A tryptophan, the bulkiest of side chains, sits on a strand at this binding site, near a neighboring stretch of strand in which hydrophobic and polar residues largely alternate. The target is a pilus assembly protein from Pseudomonas, and the binder is a 93-residue minibinder. All structures and binding effects here come from computation, not from measurement.

Target sequence: MFFQLNALRRWALLAVWLSCAEAGASVVISSTRVVYPADQAEITLKLSNEGLNPSLVQAWVDDGSAQVDAQALHAPFSLVPSLFRLDPGKGQSLRLFHTGETMPQDRESLYWLNVLDVPPKGTGNTLQVSLRTRIKLFYRPMRLSGNVAEAHQMLRWRVLRDGAGGVLQVDNPSPYFVNLAKLEVHQGNQVLDIEPGHIAPFSNTRFAAPGLRTGGIVQVRYAFIDDYGAVHERPEAVHASGAG

Starting binder: DKNTAIILIKLKLDGENGIPVEMPVRIDVLDLEDFKEKLKELRKIIKKVKKRYKIKKVTGAKIKIVRAKNVKKSEVKEIFKKFAKENGIKIEN

The binder's second strand pairs with the target's backbone from Thr126 to Arg134, while its first helix lies against the target's Leu127, Val129 and Leu131. Each variant is compared with its parent, the best design so far. Mutations are always in the binder.

## Variant 1

What happens to affinity when arginine 26 to tyrosine and aspartate 28 to leucine are introduced?

Prediction: Affinity falls. Both positions, on the pairing strand, keep their backbone hydrogen bonds to the target's Gln128 and Thr126, and Leu28 even adds packing against Thr126. The contacts do not explain the loss, and either mutation could be responsible. The parent stays.

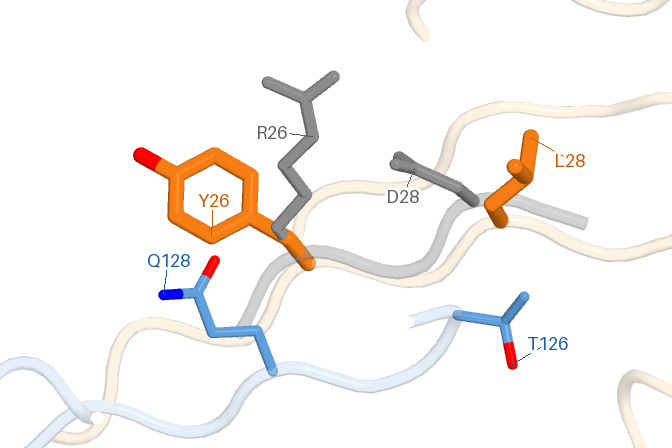
Arginine 26 to tyrosine and aspartate 28 to leucine beside Thr126 and Gln128, with old side chains gray, new ones orange and target residues blue. Throughout, dashed lines are the polar contacts of just the one model drawn; the discussion ignores those that don't recur across predictions.

## Variant 2

Does combining asparagine 3 to aspartate with arginine 26 to alanine impair binding?

Prediction: Yes, binding is impaired. Loop position 3 has no lasting target contact in either form. Ala26 keeps the backbone bond to the target's Gln128, but the binder's Pro20 loses its packing against the target's Trp112. Both variants so far remove Arg26, suggesting that its side chain matters, though neither tests it alone. The parent stays.

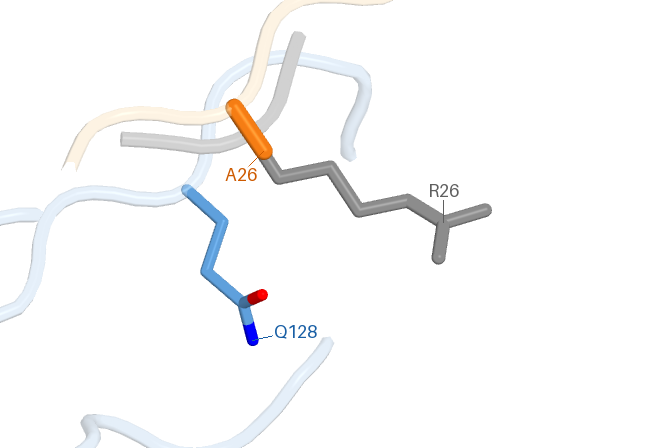
Arginine 26 to alanine beside the target's Gln128.

## Variant 3

Is the variant with isoleucine 27 to asparagine and glutamate 41 to aspartate a poorer binder than the parent?

Prediction: No, an equivalent binder. Ile27 on the strand and Glu41 on the first helix both rest against the target's Leu127, which their replacements only graze. Meanwhile the binder's Thr4 and Asp34 gain contacts with the target's Asn125, perhaps offsetting the lost packing. Neither mutation is kept.

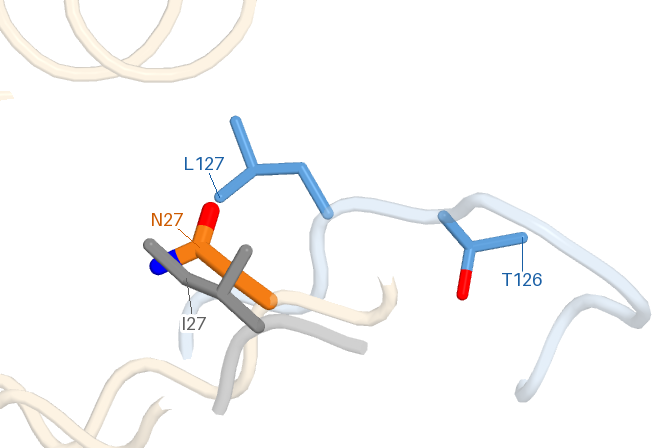
Isoleucine 27 to asparagine near the target's Thr126 and Leu127.

## Variant 4

What is the binding outcome of proline 24 to phenylalanine?

Prediction: An improvement. Pro24, in the middle of the pairing strand, contacts the target's Ser130 and shares a backbone hydrogen bond with it. Phe24 keeps both interactions and also reaches the target's Leu116. Elsewhere, the binder's Asp34 and Lys38 gain contacts with the target's Asn125, and its Arg52 with Val28.

The ring probably helps by covering hydrophobic surface. Removing proline also frees a backbone NH, which generally suits a strand. This variant becomes the parent.

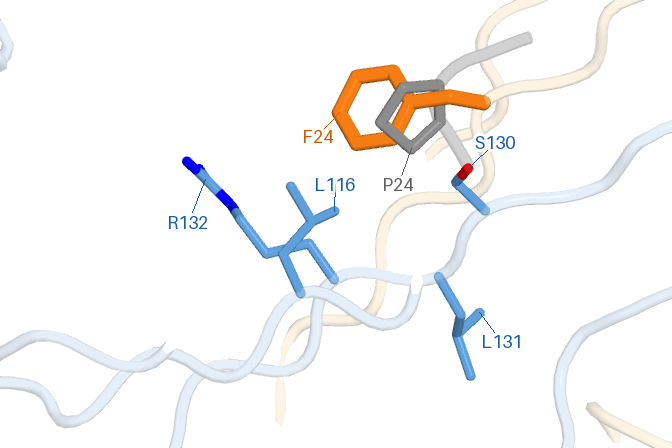
Proline 24 to phenylalanine among the target's Leu116, Ser130, Leu131 and Arg132.

## Variant 5

Would you regret ordering glutamate 16 to aspartate with leucine 42 to valine, as far as binding goes?

Prediction: Not really; binding is unchanged. Either acid at loop position 16 only brushes the target near Ala181. On the first helix, Val42 settles against the target's Leu127, which Leu42 merely skims. The binder's Glu41 gains contact with the target's Cys20, but Phe24 loses Leu116, so these shifts may cancel. The parent stays.

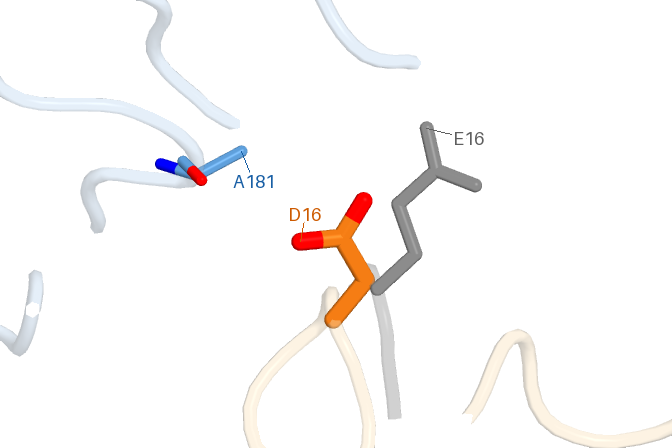
Glutamate 16 to aspartate near the target's Ala181.

## Variant 6

How does affinity respond to phenylalanine 24 to tyrosine together with lysine 38 to tryptophan?

Prediction: Affinity rises. Tyr24 keeps the phenylalanine's contacts and adds the target's Arg132, although the binder's Glu22 loses its salt bridge to that arginine. On the first helix, Lys38 lies against the target's Asn125 and Thr126. Trp38 extends that contact to Trp17, Cys20 and Leu127, and hydrogen-bonds to Asn125. The binder's Thr4 and Asp34 also gain packing against the target's Gly124 and Asn125.

An indole offers a broad nonpolar face and a hydrogen-bond donor, plausibly suiting this mixed surface, but this variant alone cannot divide the credit. Both mutations carry forward.

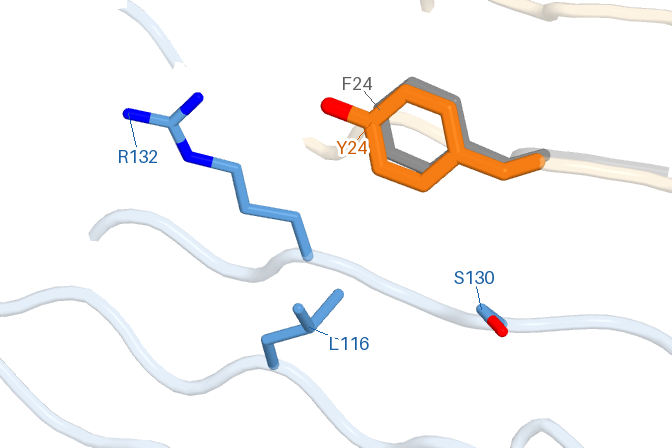
Phenylalanine 24 to tyrosine beside the target's Leu116, Ser130 and Arg132.

## Variant 7

Is binding impaired by glutamate 16 to lysine plus tryptophan 38 to lysine?

Prediction: Yes, it is impaired. Lys16 loses the glutamate's faint contact with the target's Ala181. Lys38 retains only Thr126 from the tryptophan's patch, and the binder's Thr4 and Asp34 lose their packing against the adjacent target loop. Glu22 regains its salt bridge. The shrunken patch is a plausible cause, but the charge reversal at position 16 may also contribute. The parent stays.

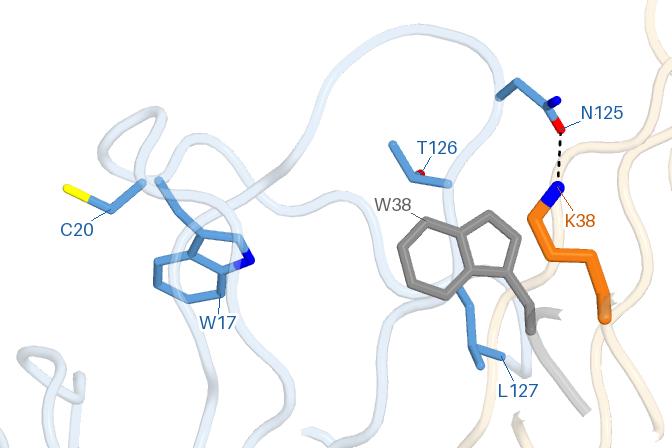
Tryptophan 38 to lysine near the target's Trp17, Cys20, Asn125, Thr126 and Leu127.

## Variant 8

Do aspartate 31 to glutamate and glutamate 41 to leucine make a poorer binder than the parent?

Prediction: No, an equivalent one. Glu31 forms a salt bridge with the target's Arg10 from a loop where aspartate has no stable contact. Leu41 makes firmer contact with the target's Leu127 than glutamate does, while the binder's Met23 loses contact with the target's Val129. Added contacts evidently need not yield a net gain. Neither mutation is kept.

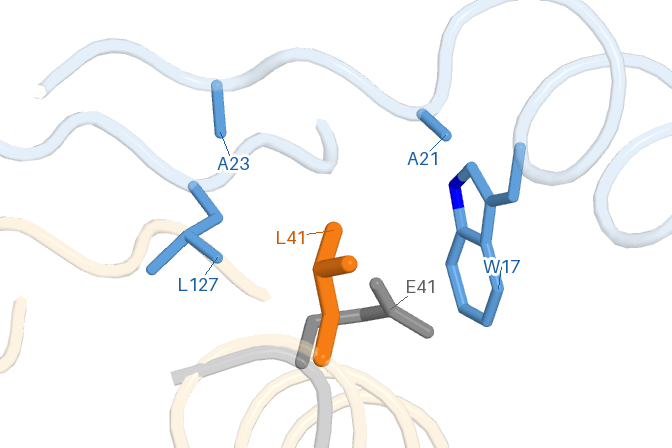
Glutamate 41 to leucine near the target's Trp17, Ala21, Ala23 and Leu127.

## Variant 9

What is the outcome for binding of tyrosine 24 to phenylalanine?

Prediction: No meaningful shift. The ring still meets the target's Leu116 and Ser130. Its contact with the target's Arg132 disappears, while the binder's Glu22 recovers its salt bridge there. The hydroxyl seems dispensable, which points to Trp38 as the main source of the gain in variant 6. The parent keeps Tyr24.

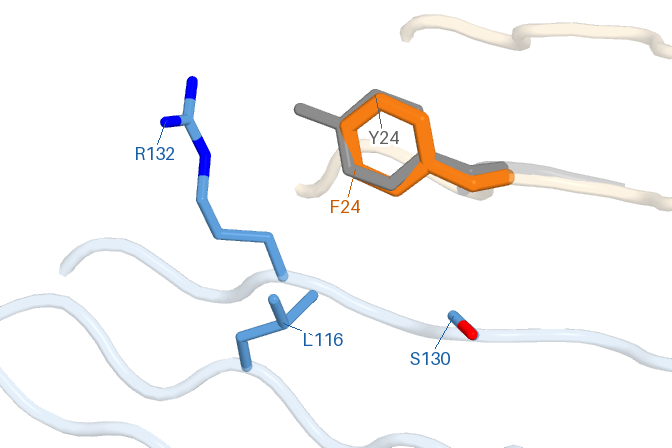
Tyrosine 24 to phenylalanine beside the target's Leu116, Ser130 and Arg132.

## Variant 10

Is glutamate 16 to alanine a mutation you would regret ordering?

Prediction: Not really; binding is unchanged. Alanine, like glutamate, only grazes the target's Ala181. This loop position apparently needs no negative charge, although that does not show that a positive one is harmless. The parent stays.

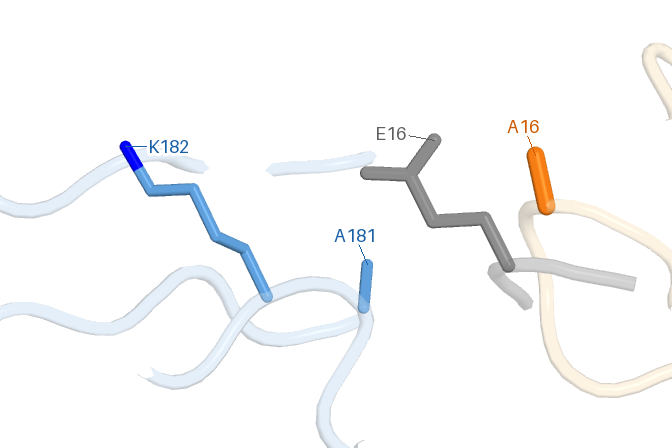
Glutamate 16 to alanine near the target's Ala181 and Lys182.

## Variant 11

What happens to affinity with isoleucine 19 to threonine and proline 20 to lysine?

Prediction: Affinity rises. At the start of the pairing strand, Thr19 keeps the isoleucine's contact with the target's Ile135 but gives up Thr32, which the binder's Asn17 now meets. Lys20 keeps the proline's contact with the target's Trp112 and its backbone bond to Arg134, though not its packing against that arginine. Salt bridges form from the binder's Glu22 and Lys57 to the target's Arg132 and Glu195, respectively.

Threonine favors strands, and lysine supplies the backbone NH that proline lacks, so the strand may seat better. Neither mutation is tested alone, and both carry forward.

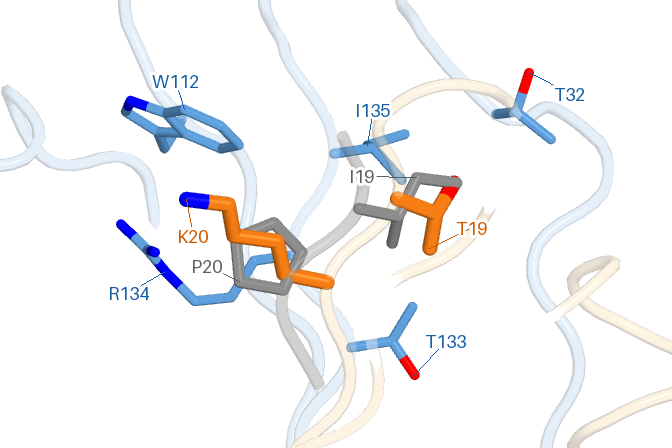
Isoleucine 19 to threonine and proline 20 to lysine among the target's Thr32, Trp112, Thr133, Arg134 and Ile135.

## Variant 12

Does valine 21 to isoleucine with tryptophan 38 to lysine impair binding?

Prediction: No; binding is left intact. On the strand, Ile21 keeps the valine's contact with the target's Leu131 and adds Thr133. Lys38 still meets the target's Thr126 and Leu127 but loses Asn125. The isoleucine may compensate, or this parent may depend less on Trp38, which here no longer reaches the target's Trp17 or Cys20. Neither mutation is kept.

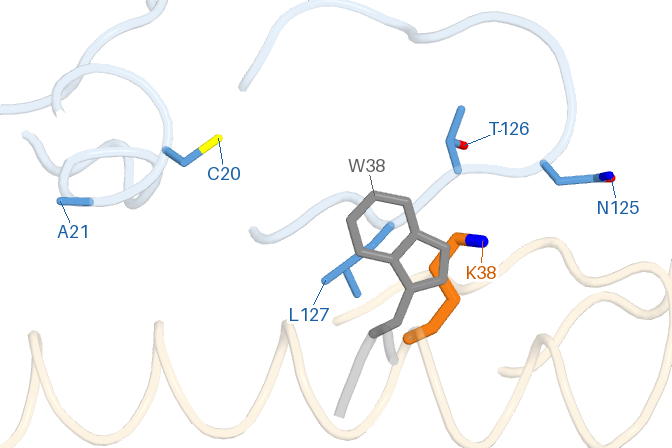
Tryptophan 38 to lysine near the target's Cys20, Ala21, Asn125, Thr126 and Leu127.

## Variant 13

Is the variant with leucine 30 to lysine and lysine 47 to glutamate a poorer binder than the parent?

Prediction: No, an equivalent binder. Neither loop position 30 nor helix position 47 holds a steady contact with the target before or after, which probably explains why the charge changes are tolerated. The parent stays.

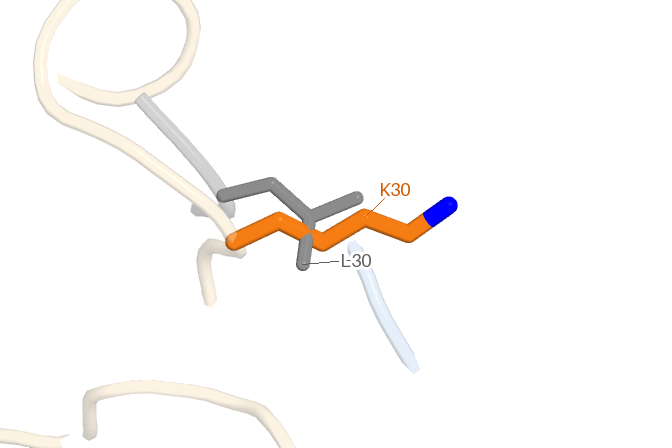
Leucine 30 to lysine, with no target residue close enough to be drawn.

## Variant 14

What is the binding outcome of tryptophan 38 to lysine with lysine 73 to glutamate?

Prediction: No meaningful shift. Lys38 gives up the target's Asn125 and Leu127 but stays against Thr126 and hydrogen-bonds to it, while the binder's Glu41 picks up Leu127. Position 73, on the second helix, makes no lasting target contact. Since lysine is tolerated at 38 even without Ile21, the tryptophan's value appears to depend on the rest of the design. The parent stays.

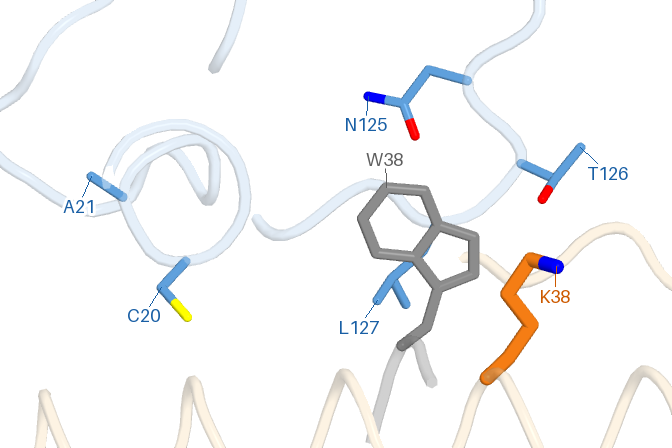
Tryptophan 38 to lysine beside the target's Cys20, Ala21, Asn125, Thr126 and Leu127.

## Variant 15

Would you regret ordering leucine 30 to lysine by itself?

Prediction: Not really; binding is unchanged. Neither side chain engages the target from this loop. The binder's Glu22 gains packing against the target's Arg132, and Thr4 loses Gly124, with no net effect. The mutation is not kept.

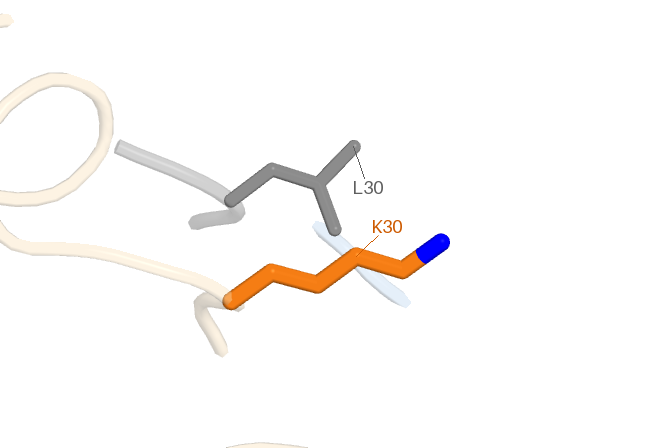
Leucine 30 to lysine, shown without target residues because none is near enough.

## What the target wants

The best design is variant 11, predicted to bind far better than the start, with a confidently modelled interface. It carries isoleucine 19 to threonine, proline 20 to lysine, proline 24 to tyrosine and lysine 38 to tryptophan.

Final binder: DKNTAIILIKLKLDGENGTKVEMYVRIDVLDLEDFKEWLKELRKIIKKVKKRYKIKKVTGAKIKIVRAKNVKKSEVKEIFKKFAKENGIKIEN

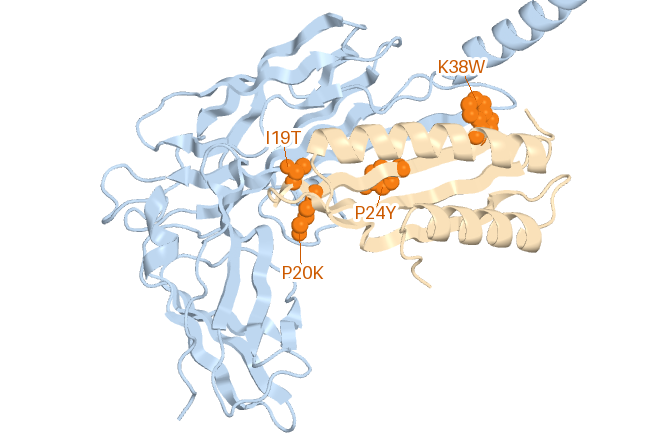
The final complex, with the target pale blue, the binder pale orange and side chains that differ from the start as orange spheres.

The predictions favor a binder strand whose positions 20, 22, 24, 26 and 28 hydrogen-bond to the target's backbone from Arg134 to Thr126. Position 24 is best served by an aromatic ring, phenylalanine or tyrosine, reaching the target's Leu116. Threonine 19 and lysine 20 are favored as a pair beside the target's Ile135 and Trp112.

Nonpolar side chains at binder positions 21, 23, 25, 27, 45 and 49 cover the target's Leu127, Val129 and Leu131, although 27 tolerates asparagine in one variant. The binder's Glu22 and Lys57 complement the target's Arg132 and Glu195. Tryptophan suits position 38, beside the target's Asn125 to Leu127, but lysine does about as well once Thr19 and Lys20 are present.

The predictions argue against proline in the pairing strand and, more tentatively, against replacing the binder's Arg26. They offer little reason to alter positions 30, 47 or 73, which lie outside the final interface.